Interviewer: The target is acid stress protein IbaG: MENHEIQTVLMNALPLQEVHVSGDGSHFQVIAVGEMFDGMSRVKKQQSVYAPLMEYIADNRIHALSIKAFTPQEWARDRKLNGF

The starting binder is: MSEEEYELDAESLEAIRVAKEWLKDMSIGARIKIAFFMLKDLQPGLTPEDEEKIYKIVIRIILEQ

This is the structural model for those sequences.
């Protein structure tokens, strides 16, 4: 599965402002930025991001996945720590 | 609990509980895989040895009903 496909799935499923995907075609890192995350626990953020991707994880098109979820305010603060 | 059990914080324990209920209709392999990814995201800076301990904890909890 390609990075832009994961980005498209997430942008279509969730009201996100930004999605950044890196990876080698089997191991992926996702940064999701959205106002929807405001007031959510980290676990709830995880559920929200993993839910649209579950079928790809289950059928091994995504072999490994890590995610980080930020509000736009948090992202403005933390982007340099993530290489942006 | 055995002395080999990795110490999970309250947030990680909640993540496992949520994953167990949320993913109960998925295959056992998929439940373990997704729960493992969730815990790794909560536990930055893990050594390969710590990841193995977490993986075993996830398997144990997912198989317990």
């Amino acid at each position: 599965m390609e990075n832009h496909e994961i980005q498209t799935v997430l942008m279509n499923a969730l009201p996100l402002q930004e999605v950044h995907v890196s990876g080698d075609g089997s191991h992926f890192q996702v940064i999701a930025v959205g106002e929807m995350f405001d007031g959510m626990s980290r676990v709830k953020k995880q559920q929200s991001v993993y839910a649209p991707l579950m079928e790809y994880i289950a059928d091994n098109r995504i072999h490994a996945l890590s995610i980080k979820a930020f509000t736009p305010q948090e992202w403005a603060r933390d982007r340099k720590l993530n290489g942006f | 609990m055995s002395e080999e059990e990795y110490e999970l914080d309250a947030e990680s324990l909640e993540a496992i509980r949520v994953a167990k209920e949320w993913l109960k209709d998925m295959s056992i392999g998929a439940r373990i895989k997704i729960a493992f990814f969730m815990l790794k995201d909560l536990q930055p800076g893990l050594t390969p040895e710590d990841e193995e301990k977490i993986y075993k904890i996830v398997i144990r909890i997912i198989l317990e009903q």

Designer: All structures and outcomes here are computed predictions, with nothing measured in a lab.

Interviewer: The first candidate makes two swaps in the binder's second helix, F37I and D41S. What happens?

Designer: F37 rests against target Y50, I57, A64 and L65, while D41 hydrogen-bonds to target R42, Y50 and the I67 backbone. The pair comes out behind in the prediction. Isoleucine reaches only Y50 and L65, and serine trades the R42 and Y50 bonds for one to target Q46. Both smaller side chains may underfill the site.

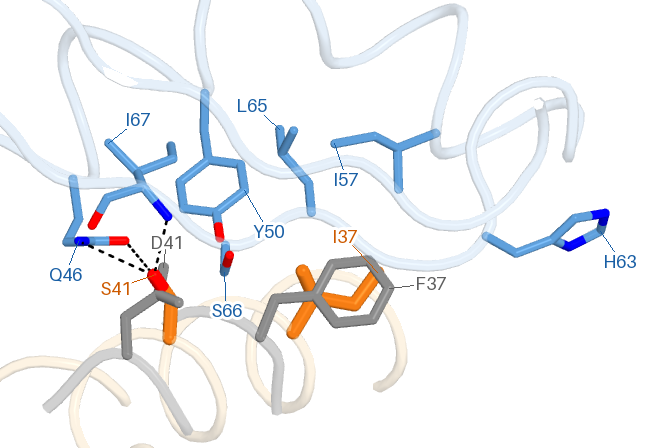
Binder F37I and D41S near target Q46, Y50, L65 and I67, with old side chains gray, new ones orange and target residues blue. Throughout, dashed lines are the polar contacts of just the one model drawn; the text follows the consensus of the predictions, so the two can differ.

Interviewer: What about E11Q with D41Y?

Designer: Binder E11, in the first helix, forms a salt bridge with target R42, and D41 links target Y50 and I67. This candidate falls far behind, with no reliable predicted placement. Losing the charge pair or crowding position 41 with a ring could each be responsible.

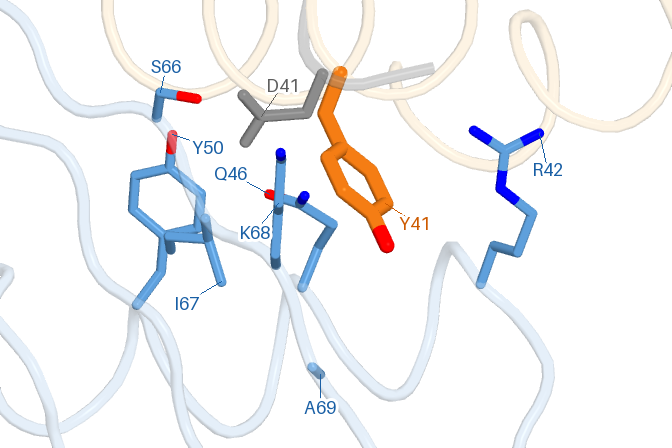
Binder D41Y near target R42, Y50, S66 and I67.

Interviewer: And M38Y alone?

Designer: Binder M38, in the second helix, lies against target Q46 and Y50, and its backbone bonds to Q46. Tyrosine comes out behind. The pose is too uncertain to read, but a rigid ring may fit poorly where flexible methionine sits.

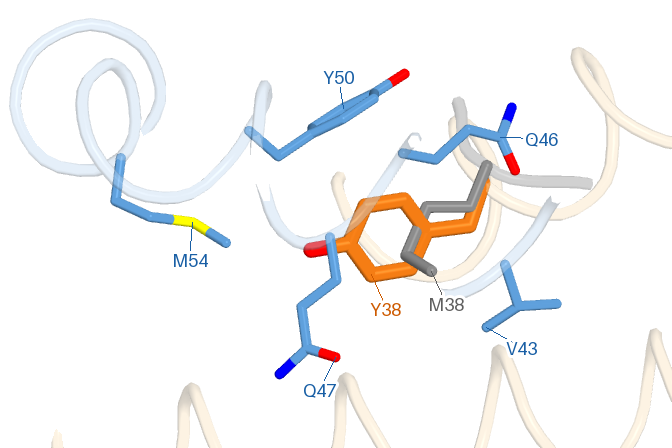
Binder M38Y near target Q46, Q47 and Y50.

Interviewer: How does A15M fare?

Designer: Binder A15 touches target V43 from the first helix. The prediction comes out about level, so the starting design remains the template, the one each candidate builds on. Methionine still touches V43. Elsewhere, binder M38 gains target Q47 while binder K33 loses target I62 and H63. The extra length seems tolerated without helping.

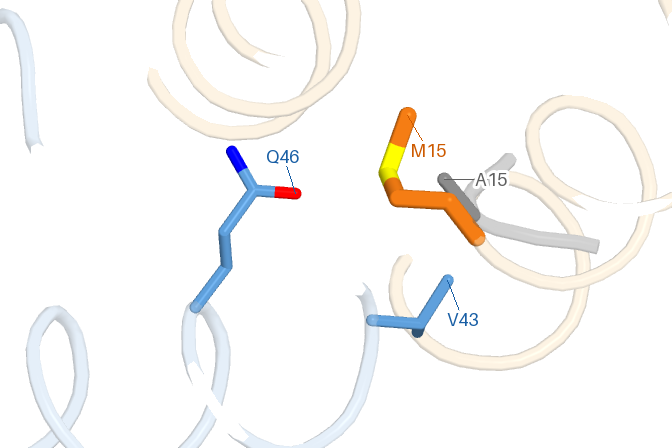
Binder A15M beside target V43 and Q46.

Interviewer: What does I54A do?

Designer: Binder I54 sits in the third helix and makes no lasting contact with the target. Alanine comes out ahead in the prediction, and I54A joins the template. It has no stable target contact either, so the interface contacts don't explain the gain.

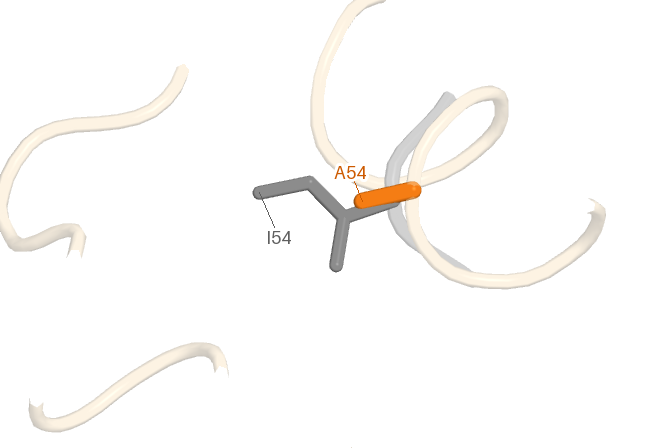
Binder I54A, with no target residue close enough to draw.

Interviewer: How about E11F, E14L and M38L together?

Designer: Binder E11 pairs with target R42, E14 grazes target V43 from the same helix, and M38 meets target Q46 and Y50. The prediction puts this candidate far behind and leaves its placement uncertain. Removing two negative charges near an arginine could hurt, as could branching at position 38, but the effects can't be separated.

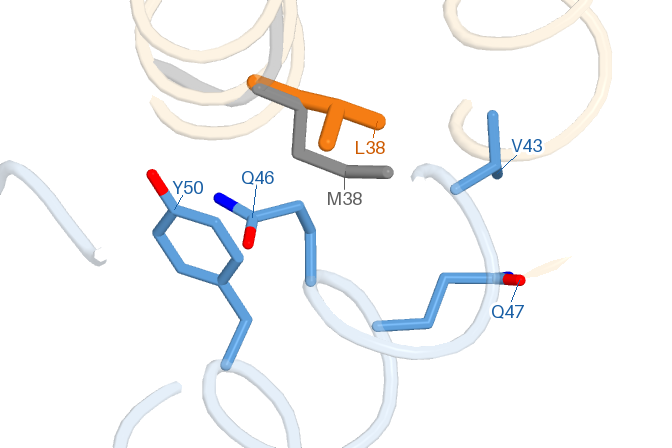
Binder M38L near target V43, Q46, Q47 and Y50.

Interviewer: And A15L?

Designer: The template's alanine touches target V43. Leucine comes out behind. It keeps that contact, while binder F37 exchanges target L65 for H63, among other shifts. Since methionine is tolerated here, size alone is an unlikely cause. Leucine's branched shape may be harder to accommodate.

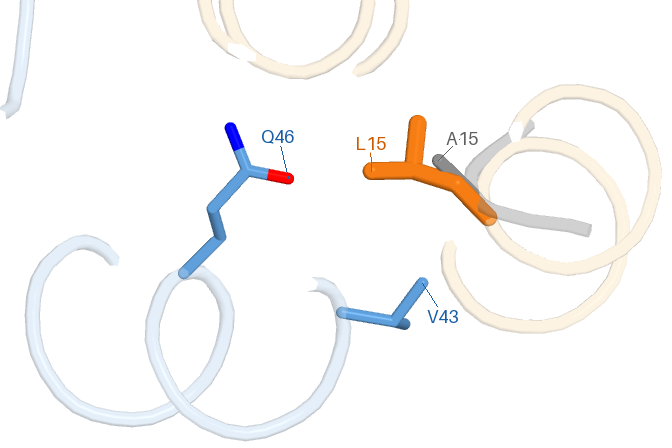
Binder A15L beside target V43 and Q46.

Interviewer: What comes of D25E with D41N?

Designer: Binder D25 is a loop residue with no regular target partner. D41 touches target S66 and bonds to Y50 and the I67 backbone. Together the swaps land far behind. E25 still has no partner, while N41 keeps those bonds and adds contacts with target R42 and Q46. Binder M38 loses its backbone bond to Q46, but the contacts don't clearly account for so large a drop.

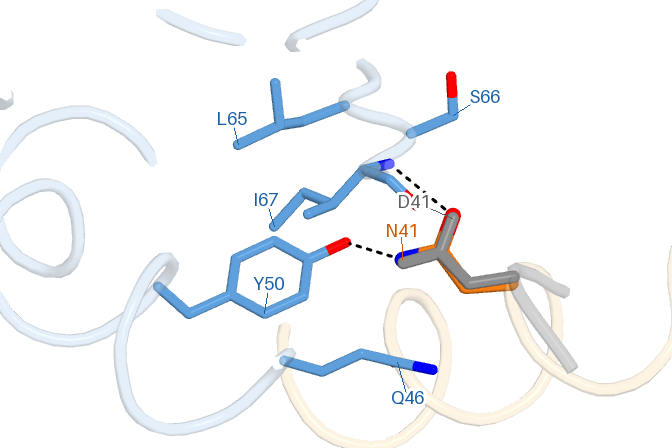
Binder D41N near target Q46, Y50, S66 and I67.

Interviewer: Take E11A, I34M and F37N. Where do they lead?

Designer: Binder E11 supplies the salt bridge, I34 lies against target M54 and I57, and F37 covers target Y50, I57, A64 and L65. This set comes out far behind in the prediction. The bridge disappears, and M34 meets Y50 and I57. N37 bonds to Y50 and the L65 backbone but gives up I57 and A64. New hydrogen bonds apparently fail to replace the lost packing and charge pairing.

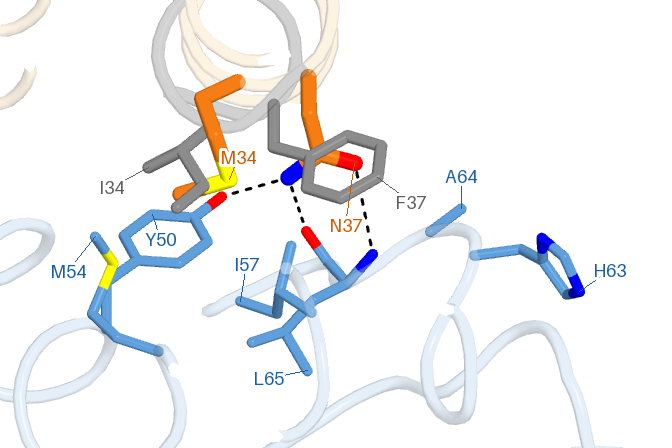
Binder F37N and I34M near target Y50, M54, I57 and L65.

Interviewer: What about M26Y, F37W and D41N?

Designer: Binder M26 touches target M54 from a loop, F37 fills the patch between target Y50 and L65, and D41 bonds to target Y50 and I67. The candidate comes out ahead, and all three swaps enter the template. Y26 adds target A58, W37 keeps phenylalanine's partners and adds target H63, and N41 keeps both bonds and adds one to target Q46. Binder A30 and K33 lose some contacts.

The larger rings plausibly help by covering more surface, though no swap is isolated. D41N also appears in the losing pair with D25E, so its own value is unclear.

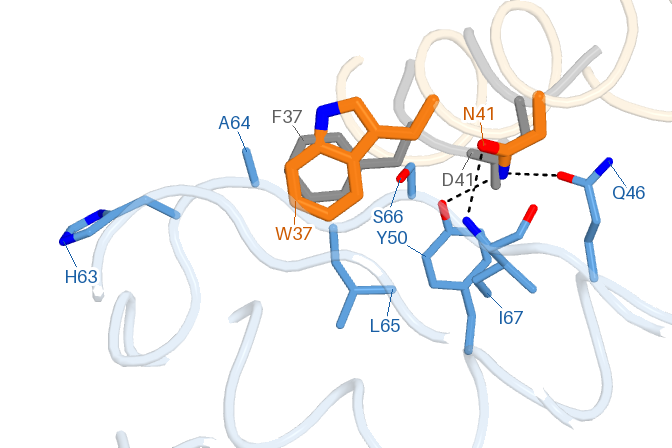
Binder F37W and D41N near target Q46, Y50, H63, L65 and I67.

Interviewer: How do E11M, E14N and L23M fare?

Designer: These first-helix positions meet target R42, V43 and M54, respectively. The result is far behind the template, with no dependable pose. Methionine cannot form the salt bridge to R42, which is one possible cause among the three changes.

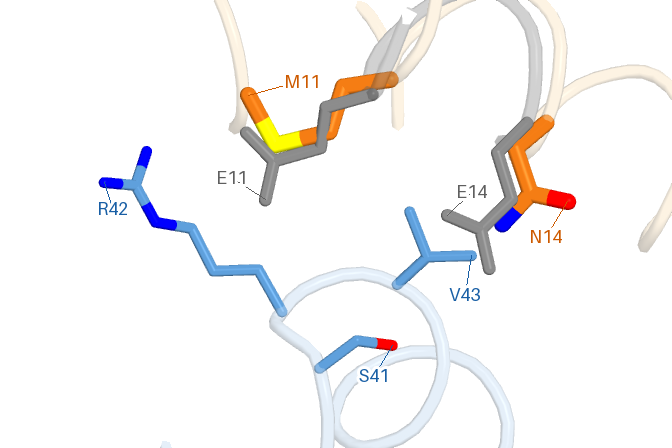
Binder E11M and E14N near target S41, R42 and V43.

Interviewer: And W22S by itself?

Designer: Binder W22 spreads from the first helix across target Q47, Y50, A51 and M54. Serine comes out far behind in the prediction. It only brushes Q47, and binder M38 also loses its packing against target Q46. As a lone swap, this is good evidence that tryptophan's broad face matters to predicted binding.

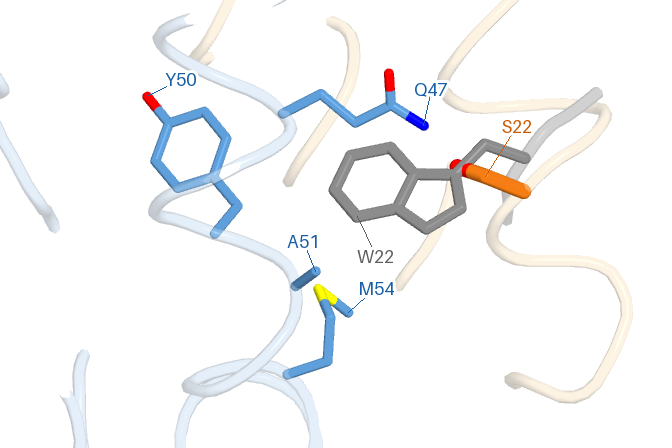
Binder W22S beside target Q47, Y50, A51 and M54.

Interviewer: What happens with W22L and W37Y?

Designer: Both binder tryptophans touch target Y50, with W22 lying along the target helix and W37 reaching target I57 and H63 through L65. The prediction places the pair far behind. Leucine retains only target Q47. Tyrosine touches target A64 and bonds to the H63 backbone. Neither reaches Y50, suggesting that these sites need breadth as well as hydrophobic or aromatic character.

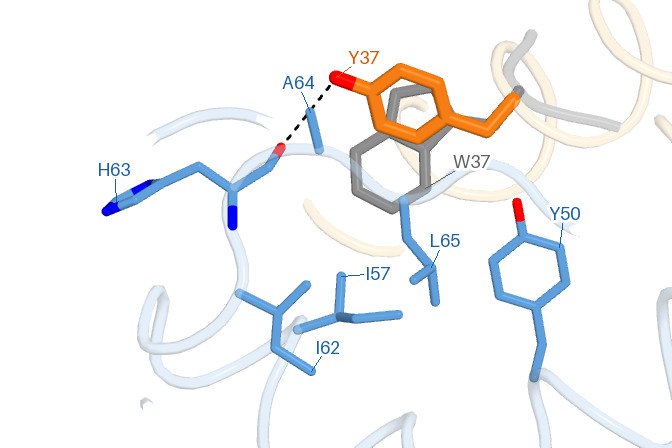
Binder W37Y near target Y50, I57, H63 and A64.

Interviewer: How about E14D, K33R and N41E?

Designer: Binder E14 rests on target V43, K33 skims target I57, N60 and H63, and N41 bonds to target Q46, Y50 and I67. This candidate ends up far behind. R33 gains a bond to the I57 backbone, but the shorter D14 hardly reaches V43. E41 loses all three of asparagine's bonds, though its backbone bonds to target R42. Glutamate may be too long for that polar site.

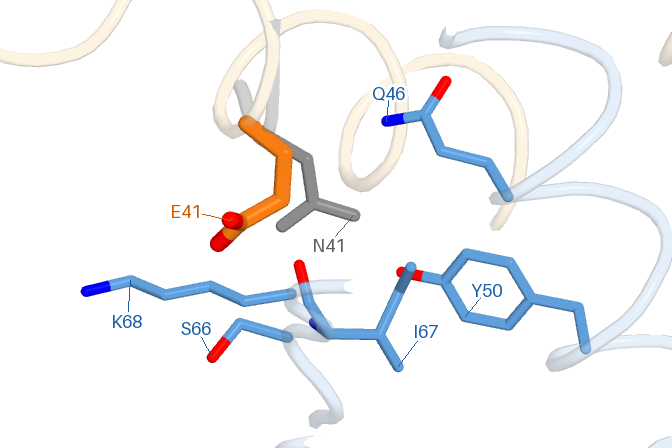
Binder N41E near target Q46, Y50, S66 and I67.

Interviewer: What do L23A and W37E give?

Designer: Binder L23 leans on target M54, and W37 covers the patch around target Y50, I57 and L65. They give a candidate far behind in the prediction. Alanine scarcely reaches M54, and glutamate makes only a bond to the L65 backbone. Binder A30 and K33 regain contacts, but these probably cannot offset lost packing and a charge on a largely nonpolar surface.

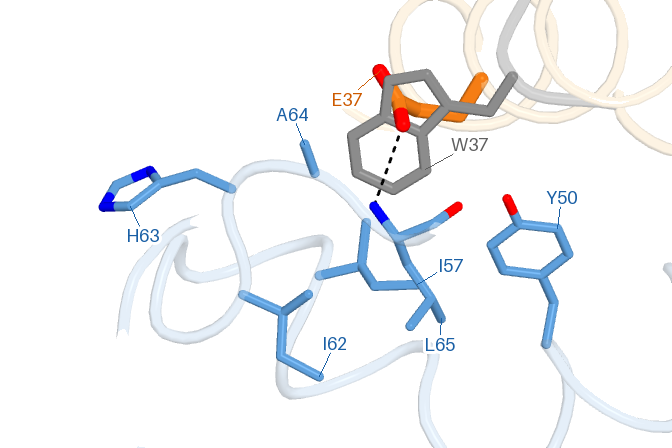
Binder W37E near target Y50, I57, A64 and L65.

Interviewer: And A15P, V18L and N41E?

Designer: Binder A15 and V18 both touch target V43, V18 also meets target Q47, and N41 bonds to target Q46, Y50 and I67. The trio comes out far behind. P15 and L18 keep their partners, but E41 drops the Q46 and Y50 bonds, and binder E11 no longer packs against target R42. Proline may distort the first helix, and glutamate again seems a poor fit.

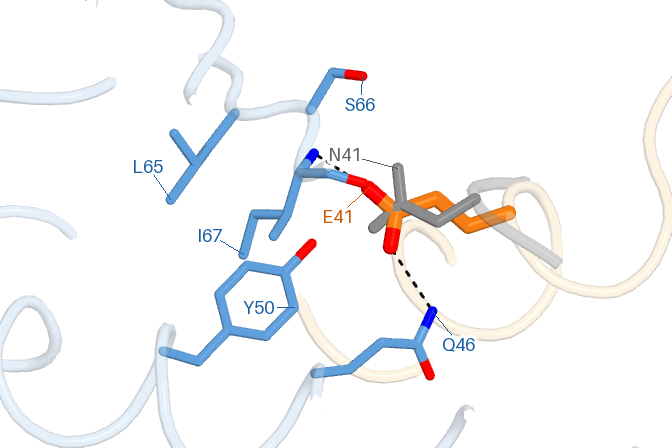
Binder N41E near target Q46, Y50, L65 and I67.

Interviewer: What does V18N do alone?

Designer: Binder V18 offers a small nonpolar surface to target V43 and Q47. Asparagine falls far behind in the prediction, although it still touches V43 and now hydrogen-bonds to Q47. The contacts alone don't explain that. Stripping water from a polar amide may cost more than the new bond returns.

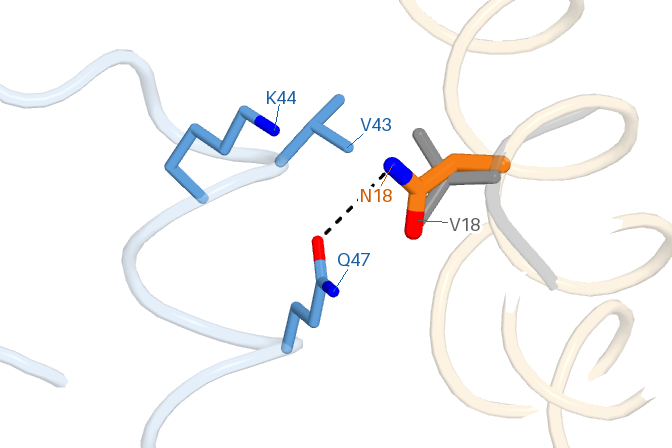
Binder V18N beside target V43, K44 and Q47.

Interviewer: How does E14F with L42G fare?

Designer: Binder E14 touches target V43. Binder L42, in the second helix, lies against target R42 and bonds to it through the backbone. This pair comes out far behind, without a trustworthy pose. Glycine removes the side chain and tends to loosen helices, though the bulky phenylalanine could also contribute.

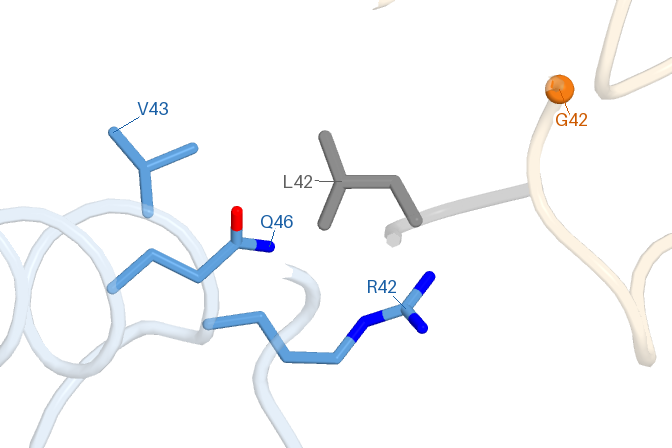
Binder L42G, laid onto the earlier design's pose, near target R42, V43 and Q46.

Interviewer: What about M1G and I34V?

Designer: Binder M1, at the chain's tip, has no persistent target contact, while I34 now meets target Y50, M54 and I57. The prediction puts this candidate ahead, and it becomes the template. G1 has no stable contact either. V34 keeps Y50 and M54 but lets go of I57, and binder K33 gains a bond to target N60. The smaller valine may let the helix settle differently, but either swap could be responsible.

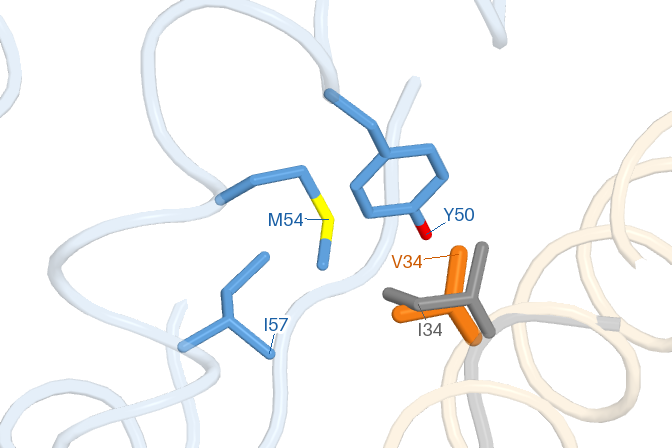
Binder I34V beside target Y50, M54 and I57.

Interviewer: Which design is best overall?

Designer: That template, carrying M1G, M26Y, I34V, F37W, D41N and I54A. It comes out far ahead of the start, with a confidently predicted interface. Its sequence is: GSEEEYELDAESLEAIRVAKEWLKDYSIGARIKVAFWMLKNLQPGLTPEDEEKAYKIVIRIILEQ

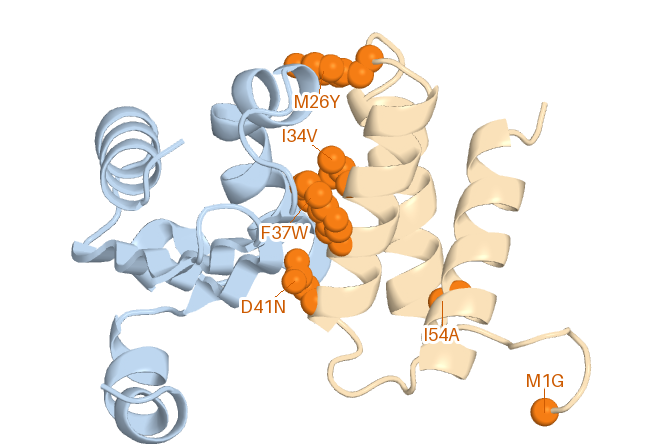
The whole final complex, with the target pale blue, the binder pale orange and side chains that differ from the start as orange spheres.

Interviewer: So what does this target want from a binder?

Designer: The predictions favor broad aromatic side chains around target Y50. Binder W22 covers the target helix from Q47 to M54, and binder W37 extends to target I57, H63, A64 and L65. The evidence is most direct for W22, since position 37 only changes alongside others. Binder L23, Y26 and V34 surround target M54, and flexible M38 lies against target Q46 and Y50.

Near target V43, they favor nonpolar valine at binder position 18 and alanine at 15, where methionine is also tolerated. The favored polar contacts are binder E11 pairing with target R42, supported by binder L42, and a short hydrogen-bonding residue, asparagine or aspartate, at 41 reaching target Y50 and the I67 backbone. Those polar preferences rest on combined swaps.

The predictions argue against shrinking the binder's tryptophans, making 18 polar, or placing leucine at 15 or tyrosine at 38. With less certainty, they disfavor removing the charge at 11, glutamate at 37 or 41, and proline or glycine in the contacting helices. A new hydrogen bond gained at the expense of nonpolar coverage repeatedly accompanies a candidate that comes out behind.